Side-chain replacements in a nanobody against a Clostridium sigma factor

A tyrosine on a helix, with acidic residues on one side and hydrophobic ones on the other, marks the site considered here on a sigma factor from Clostridium. The binder is a nanobody, numbered sequentially like the target. All structures and effects on binding come from computational prediction, and none from laboratory measurement.

The target, possibly a single domain of the protein: MNDKEVVRCLKEREQKGIEILIDKYGKLIYGVIKYTINKKDSESDFEDIFYEVLMKIWDSIIEYDEEKSVLRNFIISITKYTAI

The starting nanobody: EVQLLESGGGEVQPGGSLRLSCAASGFTLSDYAMSWYRQAPGKQREWVSVILRSGRTFYAESVKGRFTISRDNAKNTLYLQMSSLRAEDTAVYYCAKLAEGSFPIRESDYDYWGQGTLVTVKP

Folding the sequences together gives this model.
Amino acid sequence: MNDKEVVRCLKEREQKGIEILIDKYGKLIYGVIKYTINKKDSESDFEDIFYEVLMKIWDSIIEYDEEKSVLRNFIISITKYTAI
Amino acid sequence: EVQLLESGGGEVQPGGSLRLSCAASGFTLSDYAMSWYRQAPGKQREWVSVILRSGRTFYAESVKGRFTISRDNAKNTLYLQMSSLRAEDTAVYYCAKLAEGSFPIRESDYDYWGQGTLVTVKP
């Protein structure tokens, strides 16, 4: 599944877009969160942050411009900012 | 043995309300994220709401503001309070328990499901 299809599904507000996003980027999101919260080290915080990241991507994808950044970097940025 | 039993479904007029229950046995409900899913006739099962171990709740956009997920840990029971019901809410509603060590994101992350309770919103 390529990035254009992930973005299309999310922009069209299709819930399957979240599932596709997780399939492709879930490990990346997990890793960025884990690295960022290493000092806090709480399983409950991880679940909450992971869900918050997904919801922020869902909300922010409307403003995403593929000419300004690749999707991977967009996801990393949101994930880092949310985990702080 | 883990078991989930939904109840509280029925027929309701548009704009009406129902409260669904999911009685859990064989595990402590508050130790796991728990979700409601629904399946309308001829459609794929879709996620409705989740309550995390922390007690935080999240909702599908289509039900936000109308449905409230909650739990009663003393009764080991999950609830879905539904209000402002619409025809498109007609479905069989299922509760689901998160698999050990999973994140409650995808349908495949849940290992136990109830048999479902039917909600019909009539014209």
């Amino acid at each position: 599944m390529n990035d254009k299809e992930v973005v299309r599904c999310l922009k069209e507000r299709e819930q399957k877009g979240i599932e596709i996003l997780i399939d492709k980027y879930g490990k990346l999101i997990y890793g960025v969160i884990k690295y960022t919260i290493n000092k806090k080290d709480s399983e409950s915080d991880f679940e909450d942050i992971f869900y918050e990241v997904l919801m922020k991507i869902w909300d922010s994808i409307i403003e995403y411009d593929e000419e300004k950044s690749v999707l991977r970097n967009f996801i990393i940025s949101i994930t880092k900012y949310t985990a702080i | 043995e883990v078991q989930l039993l939904e109840s509280g479904g029925g027929e309701v007029q548009p704009g009406g309300s129902l409260r669904l229950s999911c009685a859990a046995s064989g595990f402590t409900l508050s130790d796991y994220a728990m979700s409601w899913y629904r399946q309308a006739p001829g459609k794929q099962r879709e996620w409705v709401s989740v309550i995390l171990r922390s007690g935080r709740t999240f909702y599908a956009e289509s039900v936000k503001g109308r449905f409230t997920i909650s739990r009663d840990n003393a009764k080991n029971t999950l609830y879905l309070q539904m209000s402002s019901l619409r025809a498109e809410d007609t479905a069989v509603y299922y509760c689901a328990k998160l698999a050990e060590g999973s994140f409650p994101i995808r349908e495949s992350d849940y290992d136990y499901w109830g048999q479902g309770t039917l909600v019909t919103v009539k014209p």

The tyrosine is target Tyr51. At the start, the binder meets it with Val50, Leu52 and Phe58 from its CDR2 loop and Pro104 and Ile105 from CDR3. Each round alters the best design so far, called the template.

Round 1 combines L52F, S54L and F103Y. In the template, Leu52 lies against target Glu47, Asp48 and Tyr51, Ser54 hydrogen-bonds to target Asp48, and Phe103 rests on target Tyr30 and Phe46. The variant is predicted to be the weaker binder and is set aside. It has no reliable placement, so added bulk and a lost hydrogen bond are only possible causes.

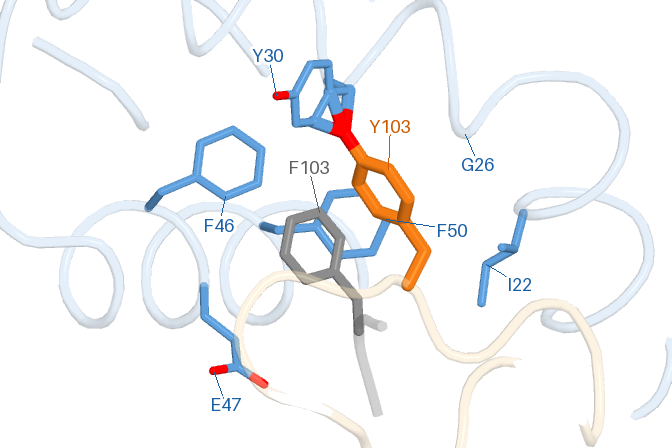
F103Y is shown near target Tyr30, Phe46 and Phe50, with the old side chain gray, the new one orange and target residues blue. Dashes in these pictures mark polar contacts in a single prediction; some don't hold up in repeat predictions, and the text doesn't count them.

Round 2 pairs A33R in CDR1, where alanine grazes target Glu47, with S54N, at the serine bonded to target Asp48. The modelled binder holds the target about as firmly, and the template stays. Arg33 forms salt bridges with target Glu47 and Asp48, and Asn54 keeps contact with the latter. The pose shifts, however, and binder Arg53 loses its bridge to target Glu43, so gains and losses may cancel.

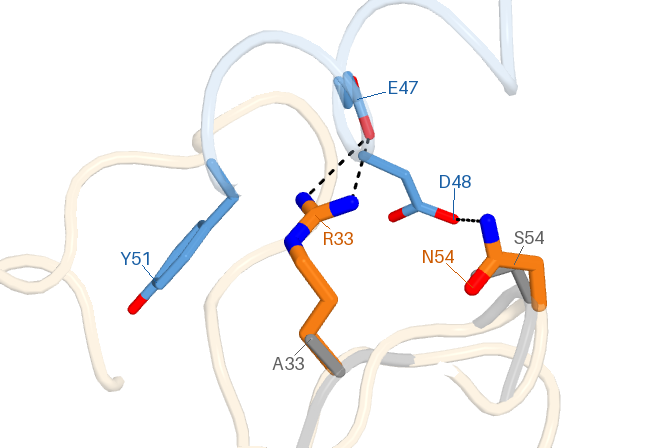
A33R and S54N appear with target Glu47, Asp48 and Tyr51, the old binder laid onto the new pose.

Round 3 makes R53S, L98I and P104K. Arg53 bridges to target Glu43 and Glu47, Leu98 of CDR3 brushes that same Glu47, and Pro104 sits against target Glu47 and Tyr51. The predicted interface is better, and the variant becomes the template. Ser53 hydrogen-bonds to target Glu47, while Ile98 and Lys104 touch little. The gain may arise elsewhere, as binder Trp47 in the framework reaches target Gln15 and Met55, but no single replacement can be credited.

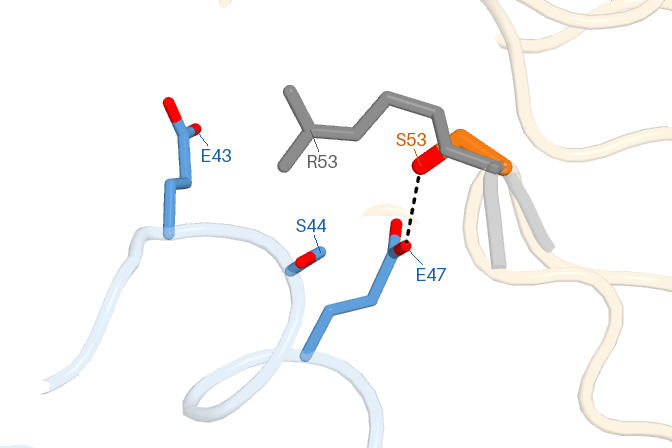
R53S is drawn beside target Glu43, Ser44 and Glu47.

Round 4 tries S53E, F103L and R106F. Here Ser53 bonds to target Glu47, Phe103 touches target Phe50, and Arg106 lies along target Glu19 and Ile22 while pairing with Asp23. The prediction flags a loss of affinity, and the template stands. In a shifted pose, Phe106 meets target Gln15, Ile18 and Trp58, while Glu53 and Leu103 make little contact. Losing a salt bridge and bringing an acid toward an acidic patch may both be costly.

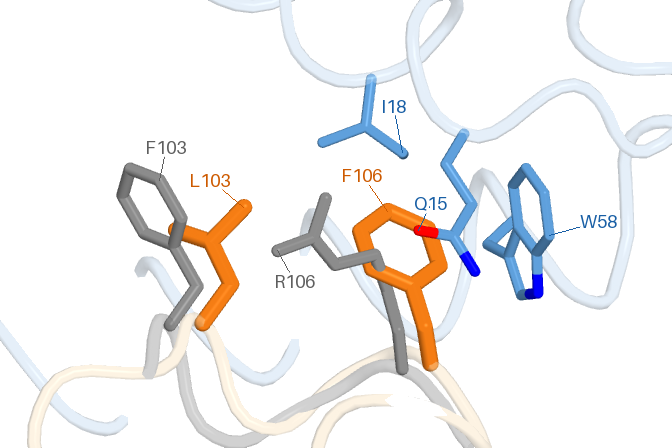
R106F and F103L appear with target Gln15, Ile18 and Trp58, the old binder laid onto the new pose.

Round 5 alters CDR2 with L52F, S53P and F58L. Leu52 and Ser53 both contact target Glu47, and Phe58 covers target Tyr51, Glu52 and Met55. The template is expected to remain by far the better binder. The variant finds no dependable pose, perhaps because proline constrains the loop while both other replacements reshape its packing.

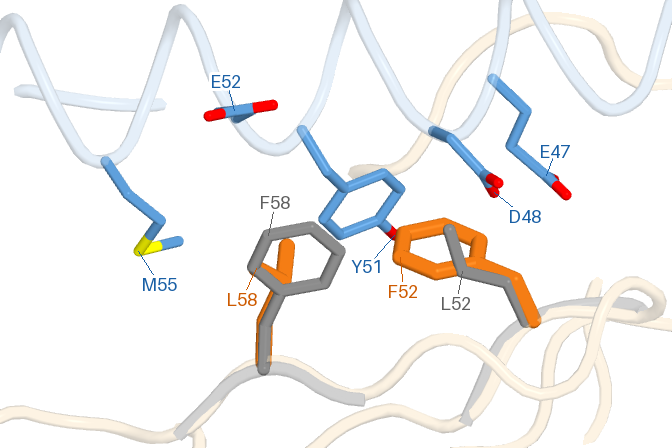
F58L and L52F are laid onto the earlier pose, beside target Glu47, Tyr51 and Met55.

Round 6 introduces F58Y, at the ring covering target Tyr51 and Met55, and K104W, at a lysine that scarcely reaches target Tyr51. Predicted binding deteriorates sharply, and both are dropped. No trustworthy complex emerges to show whether the added hydroxyl or the large indole is responsible.

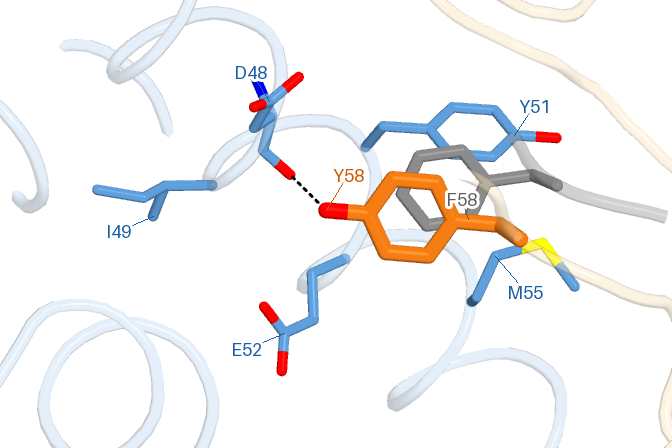
F58Y is shown with target Tyr51, Glu52 and Met55.

Round 7 makes Y110F alone, at a CDR3 tyrosine in marginal contact with target Tyr51. This variant is computed to be much the weaker binder, lacks a settled pose and is discarded. The contacts do not explain this, although the hydroxyl might support the loop's own shape.

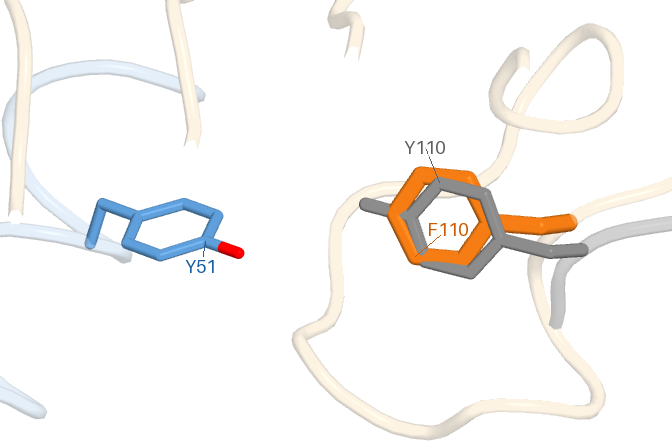
Y110F is drawn next to target Tyr51.

Round 8 tests I105F, where isoleucine sits against target Ile22, Tyr51 and Leu54. The binder is predicted to hold the target far more firmly and becomes the template. Phe105 touches target Ile18, Tyr51, Leu54 and Met55. The broader aromatic side chain probably fills this hydrophobic patch more completely.

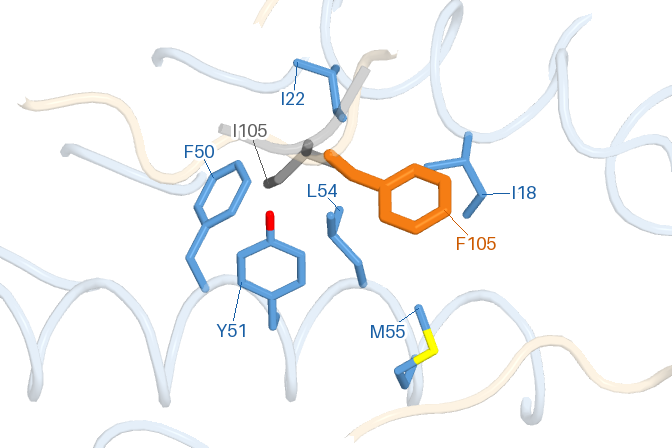
I105F appears among target Ile18, Ile22, Phe50, Tyr51, Leu54 and Met55.

Round 9 joins S53R, at the serine bonded to target Glu47, with G101E, at a CDR3 glycine that skims target Glu43. The computed interface is better, and both are carried forward. Arg53 forms a salt bridge with target Glu47 and hydrogen-bonds to the backbone of target Glu43, while Glu101 has no lasting target contact. A positive charge plausibly suits this acidic patch, but the two effects are not separated.

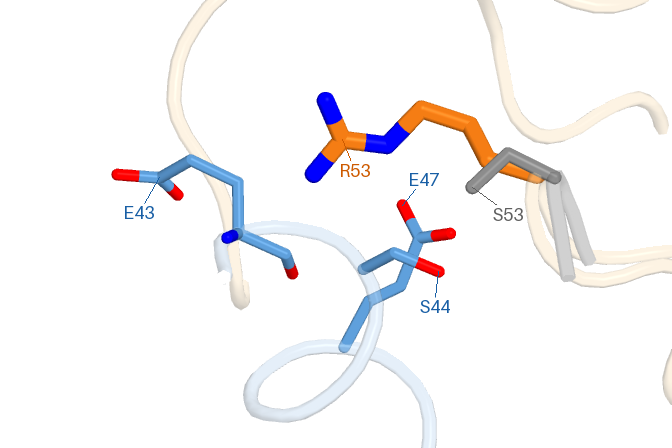
S53R is shown with target Glu43, Ser44 and Glu47.

Round 10 applies E101G, at that glutamate without a steady partner, and F103Y, at the ring on target Tyr30 and Phe46. The prediction signals a large loss of affinity, so neither is kept. With no reliable pose, contacts cannot apportion the loss.

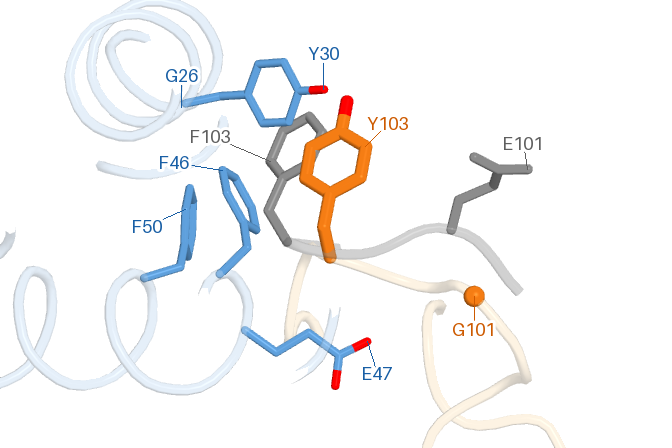
F103Y and E101G are drawn with target Tyr30, Phe46 and Phe50.

Round 11 makes S54D, replacing the hydroxyl bonded to target Asp48. The template is expected to stay much the better binder, and the variant cannot be placed with confidence. Repulsion between neighbouring carboxylates is a likely cause, consistent with the tolerance of neutral asparagine in round 2.

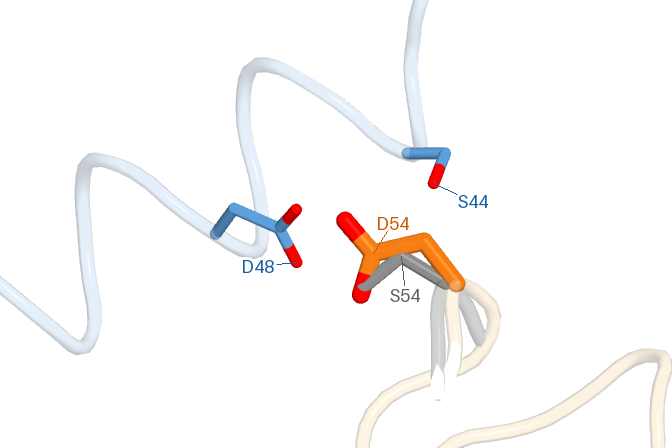
S54D is laid onto the earlier pose, near target Ser44 and Asp48.

Round 12 combines R53L, S54T and R56G. Arg53 engages target Glu43 and Glu47, Ser54 bonds to target Asp48, and Arg56 lies on that aspartate and pairs with target Glu52. Modelled binding falls steeply, and the template is retained. No clear pose results, plausibly because two positive charges facing the acidic helix disappear together.

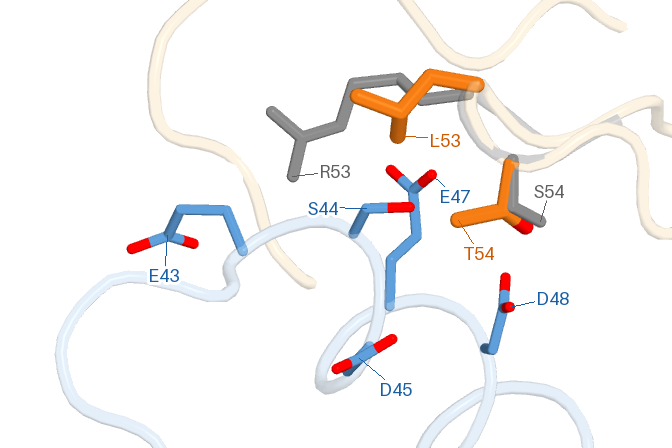
R53L and S54T are laid onto the earlier pose, beside target Glu43, Glu47 and Asp48.

Round 13 isolates F103Y, at the phenylalanine against target Tyr30 and Phe46. The variant is predicted to be neither stronger nor weaker, and Phe103 stays. Tyr103 rests on target Tyr30 and Phe50, so either ring seems to suit this aromatic cluster. The loss in round 10 therefore points to E101G, alone or in combination.

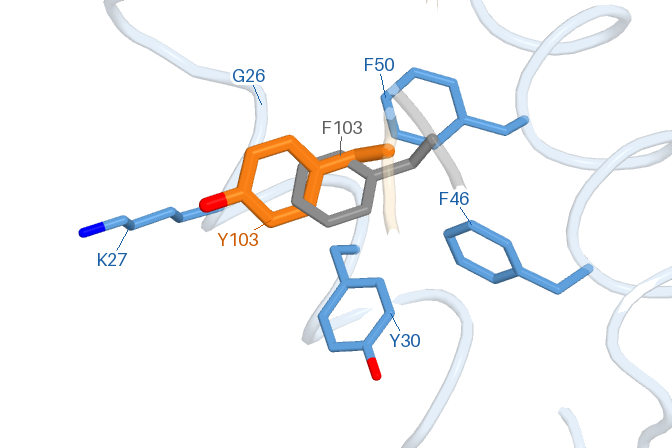
F103Y appears with target Tyr30, Phe46 and Phe50.

Round 14 makes I98L, at a residue with no consistent target contact. The modelled binder holds on about as firmly, and Ile98 is kept. Leu98 only brushes target Glu47, which suggests a peripheral position that accepts either isomer.

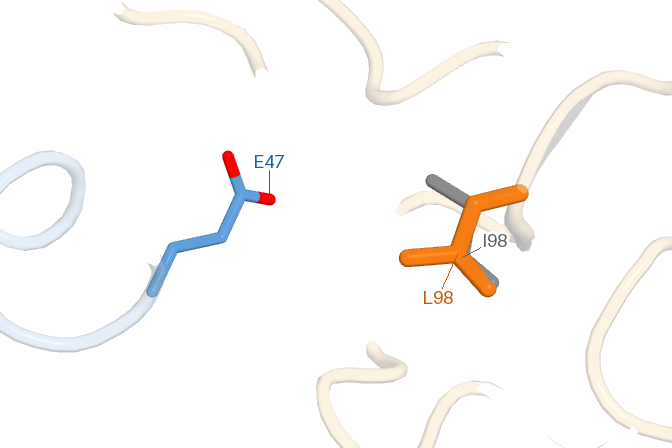
I98L is drawn near target Glu47.

Round 15 tests L52K, where leucine lies against target Glu47, Asp48 and Tyr51. The predicted interface is far worse, with no dependable pose, and the variant is dropped. Despite the nearby acids, this position seems to need compact nonpolar packing more than charge.

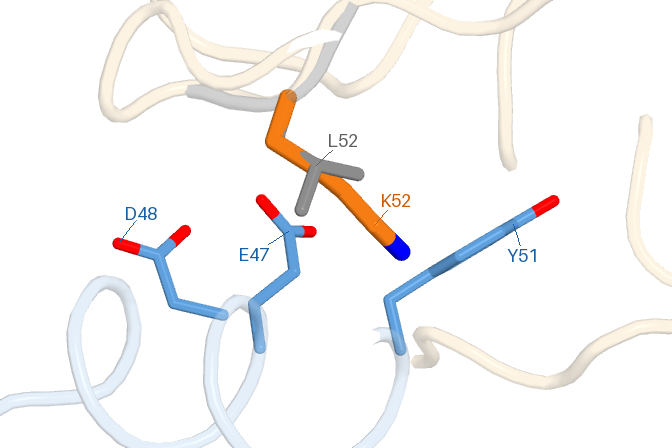
L52K is laid onto the earlier pose, by target Glu47, Asp48 and Tyr51.

Round 16 brings together L52V, F58L and K104P. Leu52 and Phe58 both touch target Tyr51, whereas Lys104 has no steady partner. A large affinity loss is forecast, and the template stands. The pose is unresolved, but two smaller side chains may leave the target tyrosine poorly covered.

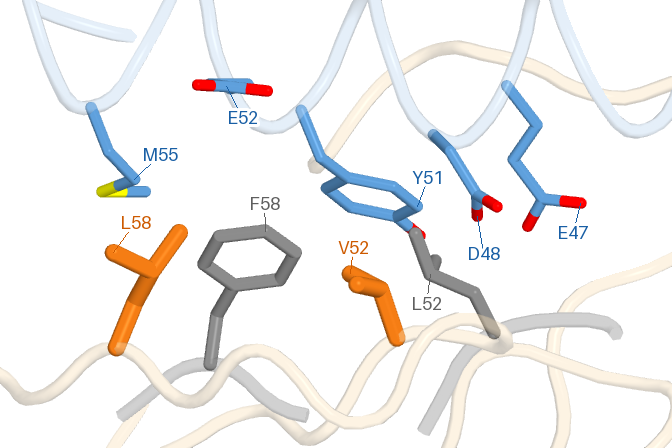
L52V and F58L are shown with target Asp48, Tyr51 and Met55.

Round 17 tries L52Y, again at the leucine on target Glu47, Asp48 and Tyr51. The template is expected to remain the better binder by a wide margin. The variant has no convincing placement, and a ring may be too large here, in keeping with both variants that carry L52F.

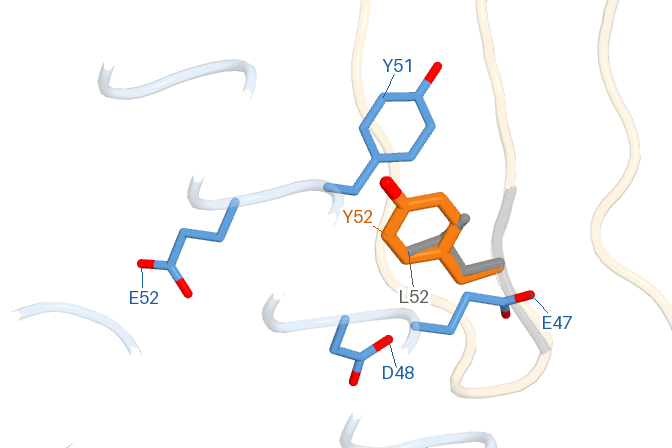
L52Y is laid onto the earlier pose, near target Glu47, Asp48, Tyr51 and Glu52.

Round 18 makes R53D, F103Y and R106K. Arg53 pairs with target Glu47, Phe103 lies on target Tyr30 and Phe46, and Arg106 pairs with target Asp23. Predicted binding deteriorates greatly, without a reliable pose, and the variant is rejected. Since F103Y alone changes little, suspicion falls on the charge reversal at binder position 53, the shorter reach of Lys106, or both.

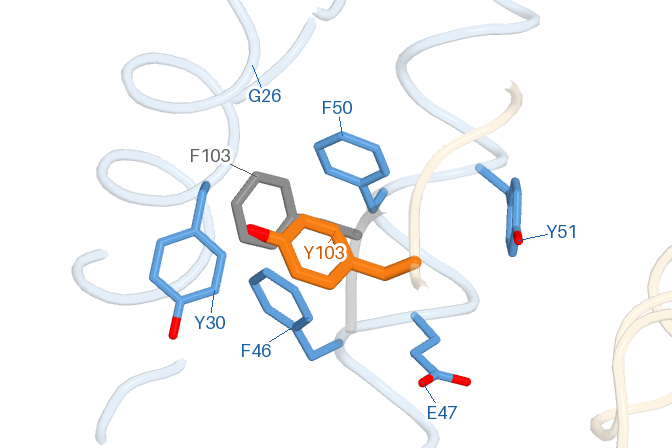
F103Y is drawn among target Tyr30, Phe46, Phe50 and Tyr51.

The best design overall is the template from round 9: EVQLLESGGGEVQPGGSLRLSCAASGFTLSDYAMSWYRQAPGKQREWVSVILRSGRTFYAESVKGRFTISRDNAKNTLYLQMSSLRAEDTAVYYCAKIAEESFKFRESDYDYWGQGTLVTVKP

It differs from the start by L98I, G101E, P104K and I105F, and is predicted to bind far better, with a confidently modelled interface. Only I105F shows a benefit as a lone replacement.

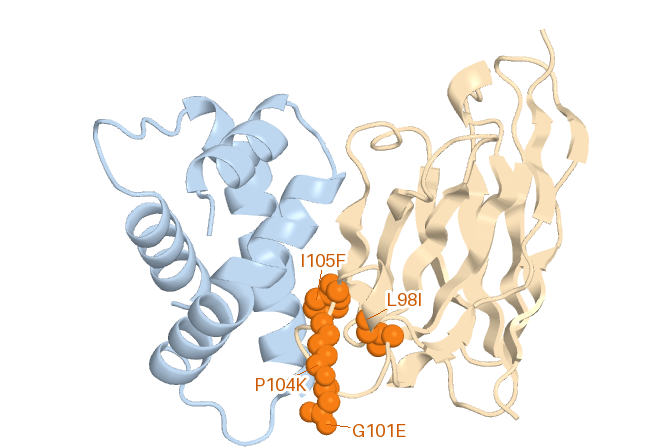
The final complex is shown with the target pale blue, the binder pale orange and side chains that differ from the start as orange spheres.

The predictions favor a binder that surrounds target Tyr51 with nonpolar side chains, here Trp47, Val50, Leu52, Phe58 and Phe105. The clearest preferences are leucine at 52 and phenylalanine at 105, which in the final model lies on target Glu47, Phe50 and Tyr51. Binder position 103 accepts phenylalanine or tyrosine against target Tyr30. Around this core, the favored design answers target Glu47, Glu52 and Asp23 with Arg53, Arg56 and Arg106, respectively, although serine also serves at 53. It offers the small, neutral Ser54 to target Asp48 and framework Glu61 to target Arg13. The predictions argue against acids at binder positions 53 and 54 and against lysine or a ring at 52. They also favor keeping binder Tyr110 and, less certainly, Glu101, even though these hardly meet the target.